# Lecture Notes: An Antibody Fv Against a DUF924 Domain-Containing Protein

The target is a DUF924 domain-containing protein, and the sequence shown may be one domain of it: MPLAEILLLDQFTRNIFRGQPRAFAGDARALALAQGLVASGADRALTTIERWFAYLPFEHAESLALQDESVRLFGALAAEDGRLADALDYAERHRDVIRRFGRFPHRNAVLGRTSTAAEQEYLAQPGAGF

The starting antibody Fv, heavy chain then light chain: VH: EVQLQQSGPELVQPGASVKISCKTSGYSFTSRDIHWVKQSHGKSLEWIGGINPGTGKTSYKQSFKDKATLTVDKSSSTAYMELNSLTSEDSAVYYCATRRFDYWGQGTLVTVSA VL: DILLTQSPAILSVSPGERVSFSCRASQSVGNVLHWFQQRINGSPRLLIEYAKYLESGIPSRFSGSGSGTDFTLTINSVESEDIADYYCQQTYTTTITFGSGTKLEIK

Folding the sequences together gives this model.
């Protein structure tokens, strides 16, 4: 039941612990589970909606390599099911942020990380922070 | 396959208005902003503005705020740009493009007669 | 508005040569600088995002470098299909701007 555990670690923690560092505490484990699903091909047995959630740990990673994998996975998903074109757009938006800053600036305050001047300018724009 | 199909060429008189369409397909119309770009003959590309098709919110380069009006029709997945009070300086090819500028329309030639 | 100045205006090279395109910004744009190709009678085509990340489907002979105000697009070994105009673009500010362009010719 890797998908159920991914949902707990990636989605429910964000909802329950909004505004706290604990919102991100499960990310490494969720990512490991998601990587396992992809590497084994077990994700191919999931519906397109289930794959949408199974791939979110890649989209949430502060790693360019994992962001590239996210865009690849959501690209294939959107090509298979046009209802998920928005999910691909959000994956691309996440990768843009990592390409620009190497991390998600909207997490800085919660994680006690000092924002750079460029990150502060970005955070002041409407729609920053997903 | 993402495609942006623009309306055909326009020949118009000075002082008139023209409305260019950009019909999109191959993706969810509201998922990506649409940008508009001007290219005068022998000159570089000039950004005009962009529109969020979900909210209708627009942004414009200052020099185009009184020249261009961007709108969308969600039911037809079509973006529009209207250029008013045309002069010879408005003669150009006009492009629509998606948010990342990764997909472009084929361009619409607007010629303002002398 | 951020001015992007491309130089030279025209590059004339033989097939197989390495060629570099320069783009200078009037103020820092970080790495938020992108490169486009436009063939005759064609629409612009995205080549590189964020100074150095190659767009999917673009040949590996294209590469980009730079940050701040000085940026370079390089074609490692020019092919005849590379005859085009090349533009840089910044999206660092809300007012998007394009460079003046450099025309690549085969001599």
């Amino acid at each position: 039941m890797p998908l159920a555990e991914i949902l707990l670690l990636d989605q429910f923690t964000r909802n329950i612990f909004r505004g706290q560092p604990r919102a991100f505490a499960g990310d490494a484990r969720a990512l490991a589970l998601a990587q396992g699903l992809v590497a084994s091909g077990a994700d191919r047995a999931l519906t397109t909606i289930e794959r949408w959630f199974a791939y979110l740990p890649f989209e949430h990673a502060e790693s360019l390599a994992l962001q590239d994998e996210s865009v690849r996975l959501f690209g294939a998903l959107a090509a298979e099911d046009g209802r998920l074109a928005d999910a691909l757009d959000y994956a691309e938006r996440h990768r843009d942020v990592i390409r620009r800053f190497g991390r998600f600036p909207h997490r800085n305050a919660v994680l006690g990380r000092t924002s750079t001047a460029a990150e502060q300018e970005y955070l002041a724009q409407p729609g920053a922070g997903f | 396959e993402v495609q942006l199909q623009q309306s055909g060429p326009e020949l118009v008189q000075p002082g008139a208005s023209v409305k260019i369409s950009c019909k999109t397909s191959g993706y969810s119309f509201t998922s990506r902003d649409i940008h508009w770009v001007k290219q005068s003959h022998g000159k570089s590309l000039e950004w005009i503005g962009g529109i969020n098709p979900g909210t209708g919110k627009t942004s414009y380069k200052q020099s185009f705020k009184d020249k261009a009006t961007l709108t969308v029709d969600k039911s037809s997945s079509t973006a529009y740009m209207e250029l008013n009070s045309l002069t010879s300086e408005d003669s150009a090819v006009y492009y629509c493009a998606t948010r990342r500028f990764d997909y472009w329309g084929q361009g619409t030639l607007v010629t303002v007669s002398a | 508005d951020i001015l992007l100045t491309q130089s030279p205006a025209i590059l004339s090279v033989s097939p197989g040569e390495r060629v570099s395109f320069s783009c200078r910004a009037s103020q820092s744009v970080g790495n938020v600088l992108h490169w486009f190709q436009q063939r005759i009678n064609g629409s612009p085509r995205l080549l590189i995002e964020y100074a150095k990340y190659l767009e999917s489907g673009i040949p590996s002979r294209f590469s980009g470098s730079g940050s701040g105000t000085d940026f370079t697009l390089t074609i490692n070994s020019v092919e005849s299909e590379d005859i085009a105009d090349y533009y840089c673009q910044q999206t660092y500010t809300t007012t998007i701007t394009f460079g003046s362009g450099t025309k690549l010719e085969i001599k």

Every structure and every effect on binding in these notes is computed, taken from how a structure prediction model judges the interface; nothing was measured.

## Light-chain position 49, CDR-L1 and CDR-L2

Round 1 makes the light-chain swap E49W, in the framework beside CDR-L2. It ranks far worse than the template, which stays as it was. Glu49 has a mixed role: it forms a salt bridge with target Arg99 but lies close to target Asp96, which is also negative. Trp49 gives up both the attraction and the repulsion, and the model finds no placement it trusts, so no new contacts can be read. Trp's bulk may be part of the problem.

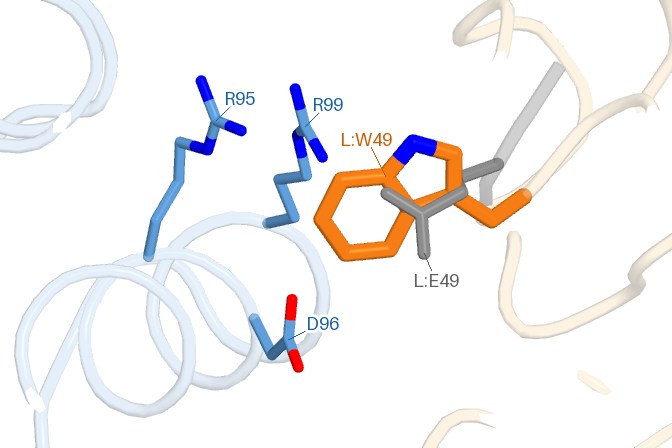
Close-up of light-chain E49W, with the old side chain in gray, the new one in orange, and target Arg95, Asp96 and Arg99 in blue. Dashes in these pictures mark polar contacts in a single prediction; the text follows the consensus of the predictions, so the two can differ.

Round 2 makes the light-chain swap V32I, in CDR-L1. The calculation strongly disfavors it, and the template is kept. Val32 packs against target Arg100. Ile is just as greasy but slightly larger, and with it the predicted complex loses its reliable arrangement. One possible reading is that there is little spare room here.

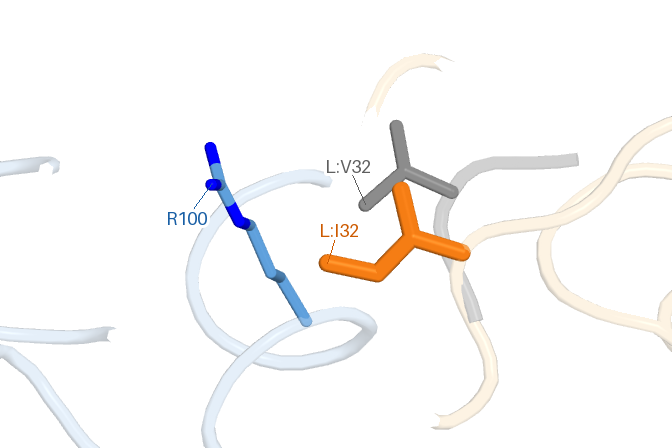
Close-up of light-chain V32I beside target Arg100.

Round 3 joins two swaps, heavy-chain N52D + light-chain V32E. The pair underperforms by a wide margin in silico, so neither is carried forward. Heavy-chain Asn52, in CDR-H2, has no steady contact with the target, while light-chain Val32 packs on target Arg100. The variant's pose is too uncertain to show what either new residue does, and the pair alone cannot say which swap is responsible.

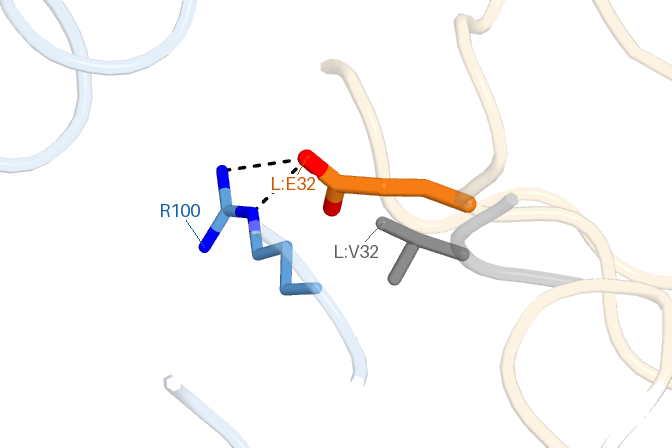
Close-up of light-chain V32E, from the paired variant, beside target Arg100.

Round 4 makes the light-chain swap Y50R, in CDR-L2. It ranks far worse, and Tyr50 stays in the template. Tyr50 lies against target Asp96, Arg99 and Arg100. Arg could in principle pair with Asp96, but it also brings positive charge towards two target arginines, and that repulsion may outweigh the gain. No dependable interface is predicted for it.

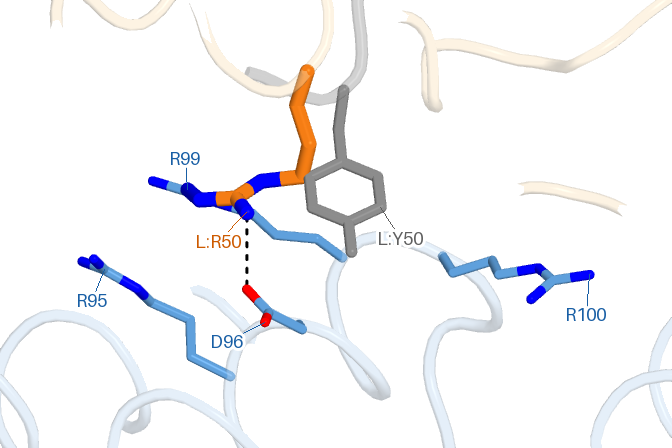
Close-up of light-chain Y50R with target Arg95, Asp96, Arg99 and Arg100.

## Heavy-chain CDR-H3, and CDR-L1 again

Round 5 makes the heavy-chain swap R99Y, in CDR-H3. The calculation disfavors it heavily, and the template is unchanged. Heavy-chain Arg99 forms salt bridges with target Asp89 and Asp96 and packs on target Arg93, despite the like charge there. Tyr is large enough to pack but has no positive charge to offer the two acids, which probably matters. The model no longer commits to a binding arrangement.

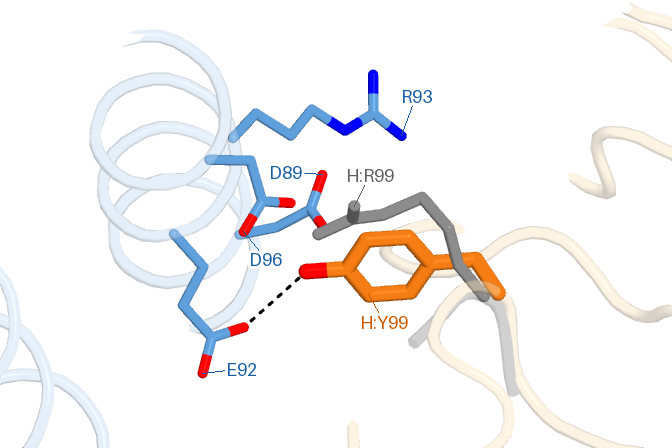
Close-up of heavy-chain R99Y with target Asp89, Glu92, Arg93 and Asp96.

Round 6 makes the light-chain swap V32E by itself. It ranks far worse, and Val32 is retained. This shows that V32E is enough on its own to spoil the prediction, while the effect of N52D remains unknown. A negative side chain near target Arg100 might look attractive, yet it does not rescue the complex. Glu, like Ile, is larger than Val, so limited space would fit both results.

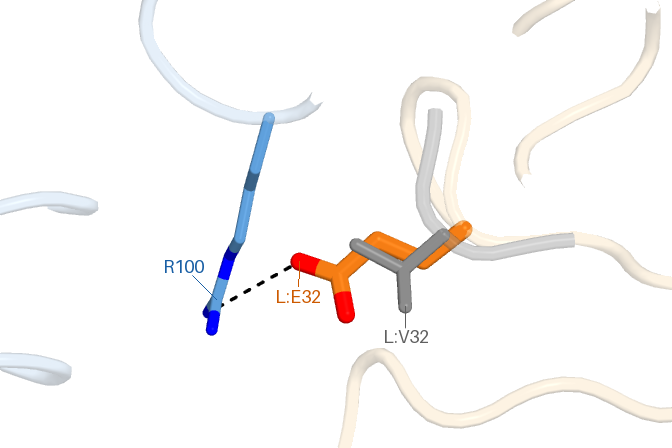
Close-up of light-chain V32E, made alone, beside target Arg100.

## Heavy-chain CDR-H1 and its neighbors

Round 7 joins two heavy-chain swaps, S28R + R99I. Together they fall far below the template in silico, and both are dropped. Ser28, in CDR-H1, hydrogen-bonds to target Asp86; Arg99 makes the acid-pairing contacts already described. Neither replacement has a trustworthy modelled position. Ile99 removes the positive charge, as Tyr99 did, and that may suffice to explain the loss, but S28R is not isolated.

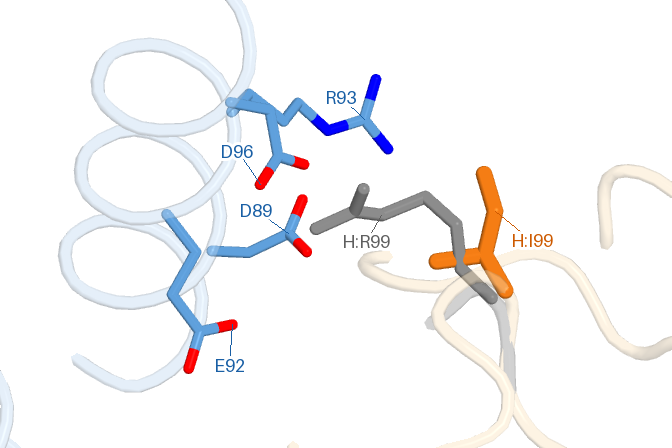
Close-up of heavy-chain R99I, laid onto the earlier design's pose, with target Asp89, Glu92, Arg93 and Asp96.

Round 8 makes the heavy-chain swap S28T. It ranks level with the template, which is kept. Thr28 preserves the hydrogen bond to target Asp86 and adds some packing on the same residue. Thr keeps Ser's hydroxyl and adds only a methyl group, so a near-neutral result is reasonable.

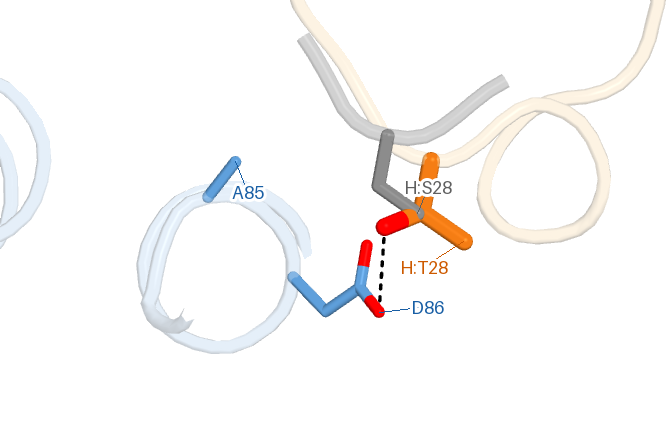
Close-up of heavy-chain S28T with target Ala85 and Asp86.

Round 9 joins heavy-chain Y27L + light-chain Y50A. The pair is strongly disfavored by the calculation, and neither is adopted. Heavy-chain Tyr27 makes only slight contact with target Ala85, whereas light-chain Tyr50 covers target Asp96, Arg99 and Arg100. Ala is too small to replace that broad packing, a plausible cause, though the two swaps are not separated and the variant's pose is unreliable.

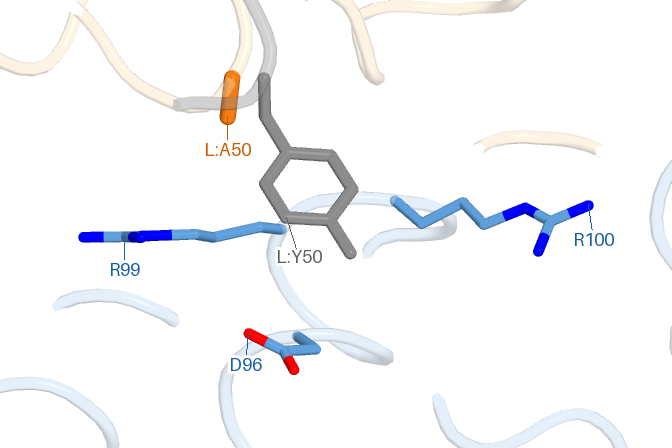
Close-up of light-chain Y50A with target Asp96, Arg99 and Arg100.

## Light-chain loops and position 49

Round 10 joins two light-chain swaps, Y53K + Y92E. The pair ranks far worse, and both tyrosines remain. Tyr53, in CDR-L2, packs on target Leu64 and Arg99; Tyr92, in CDR-L3, packs on target Arg100 and Glu121 and hydrogen-bonds to Glu121. Each swap risks setting like charges together, Lys near Arg99 and Glu near Glu121. That may explain the failure, but the share owed to each is unknown, and the new contacts cannot be read.

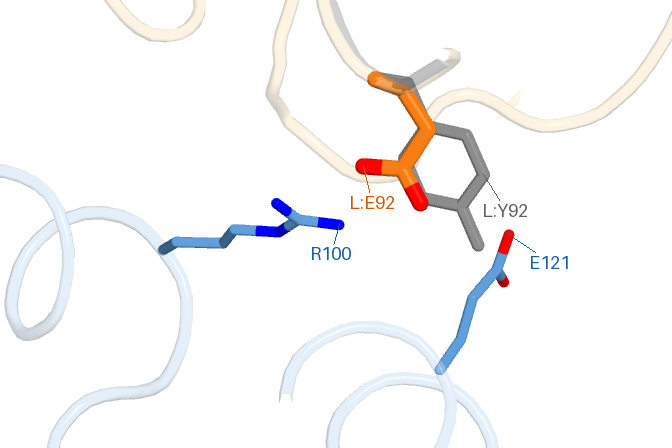
Close-up of light-chain Y92E, laid onto the earlier design's pose, with target Arg100 and Glu121.

Round 11 makes the light-chain swap E49L. It outperforms the template by a wide margin in silico, and Leu49 is carried forward. Leu49 has only light contact with target Asp96 and Arg99. The salt bridge to Arg99 is gone, but so is the negative charge near Asp96, and relief from that repulsion is a likely contributor. Elsewhere, heavy-chain Arg100 gains a salt bridge with Asp96, while heavy-chain Arg99 loses its own with Asp89 and the CDR-H1 contacts with Asp86 fade. Trp49 was uncharged too, so losing the charge is not enough; size appears to count.

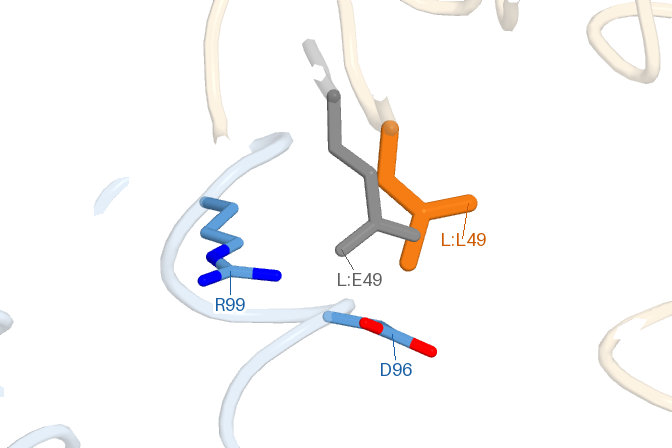
Close-up of light-chain E49L with target Asp96 and Arg99.

Round 12 joins two light-chain swaps, G30D + T94S. The pair ranks better than the Leu49 template, and both are carried forward. Gly30, in CDR-L1, has no steady target contact, and Asp30 only grazes target Ala118. In CDR-L3, Ser94 touches target Gln125 as lightly as Thr94 did. These contacts do not explain the gain, and it cannot be assigned to either swap.

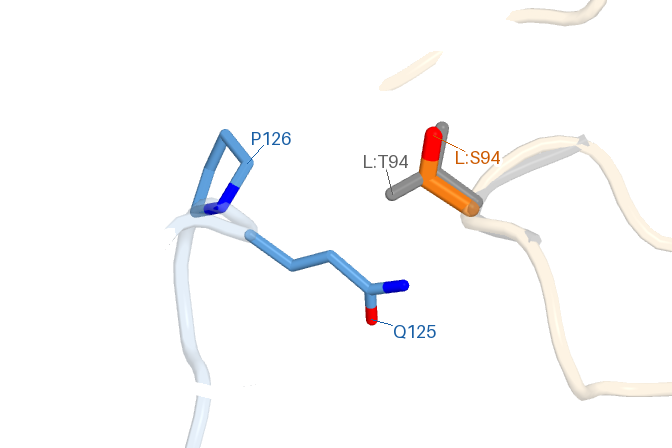
Close-up of light-chain T94S with target Gln125 and Pro126.

Round 13 makes the light-chain swap Y50Q on this updated template. It ranks worse, and Tyr50 stays. The Gln50 side chain hydrogen-bonds to the backbone of target Asp96 and still packs on Asp96 and Arg99, but contact with Arg100 is lost. Light-chain Tyr53 also loses its packing on Leu64. The new hydrogen bond seems not to make up for the lost aromatic surface.

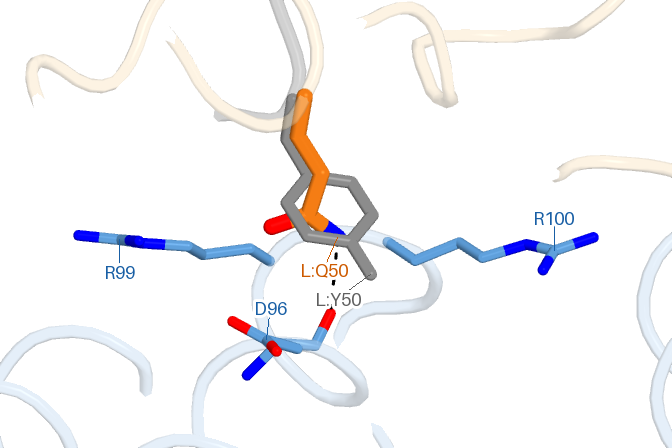
Close-up of light-chain Y50Q with target Asp96, Arg99 and Arg100.

Round 14 makes the light-chain swap Y53F. The calculation rates it about equal to the template, so Tyr53 is kept. Phe53 packs on the same target residues, Leu64 and Arg99. The two side chains differ only by a hydroxyl, which therefore appears to add little here.

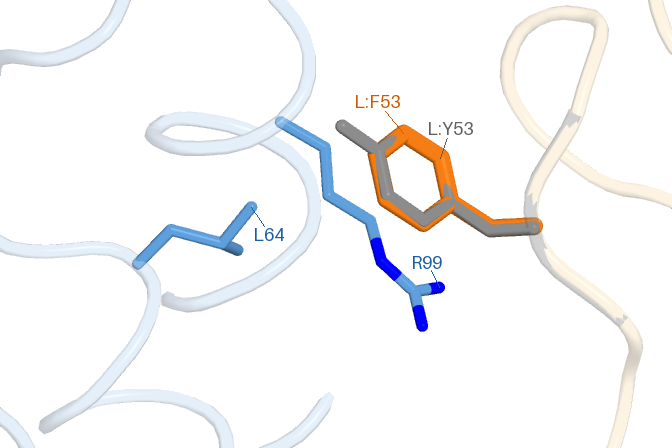
Close-up of light-chain Y53F with target Leu64 and Arg99.

## The whole interface

The overall best is the round 12 design, which carries light-chain E49L, G30D and T94S. It ranks far better than the start, with a confidently predicted interface: VH: EVQLQQSGPELVQPGASVKISCKTSGYSFTSRDIHWVKQSHGKSLEWIGGINPGTGKTSYKQSFKDKATLTVDKSSSTAYMELNSLTSEDSAVYYCATRRFDYWGQGTLVTVSA VL: DILLTQSPAILSVSPGERVSFSCRASQSVDNVLHWFQQRINGSPRLLILYAKYLESGIPSRFSGSGSGTDFTLTINSVESEDIADYYCQQTYTSTITFGSGTKLEIK

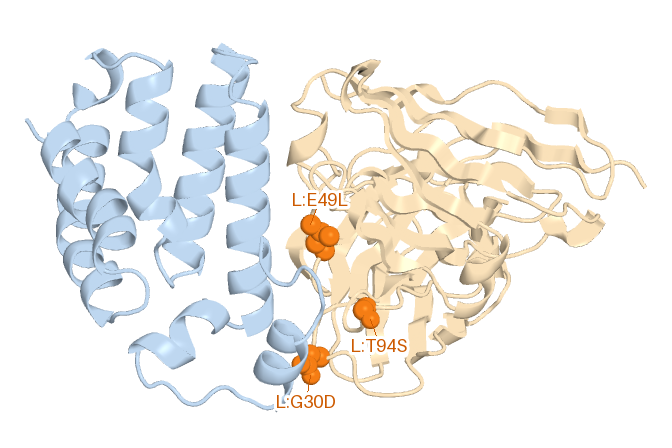
The whole final complex, with the target in pale blue, the binder in pale orange, and the side chains that differ from the start as orange spheres.

This target presents a helical surface where acids (Asp86, Asp89, Glu92, Asp96) mingle with arginines (Arg93, Arg99, Arg100), so the predictions favor charge placed with care.

In the heavy chain, they favor Arg at position 99; both neutral replacements fare badly, though one came with S28R. Those tests used the starting template. In the final model, Arg99 instead hydrogen-bonds to the backbone of target Gly129 and Phe130, while untested Arg100 pairs with Glu92 and Asp96. At position 28, a small hydroxyl side chain is sufficient.

In the light chain, the predictions favor Tyr at position 50, a broad aromatic for Asp96, Arg99 and Arg100; Arg and Gln both rank lower, as does Ala in a paired test. Position 53 accepts Tyr or Phe. Position 32 favors compact Val over Ile or Glu. Position 49 favors mid-sized, greasy Leu over acidic Glu or bulky Trp.

What the predictions advise against is acid close to Asp96, extra positive charge beside Arg99 and Arg100, and added bulk at light-chain position 32. Position 92 deserves caution, since Y92E was tested only alongside Y53K, and the benefit of G30D + T94S remains unexplained.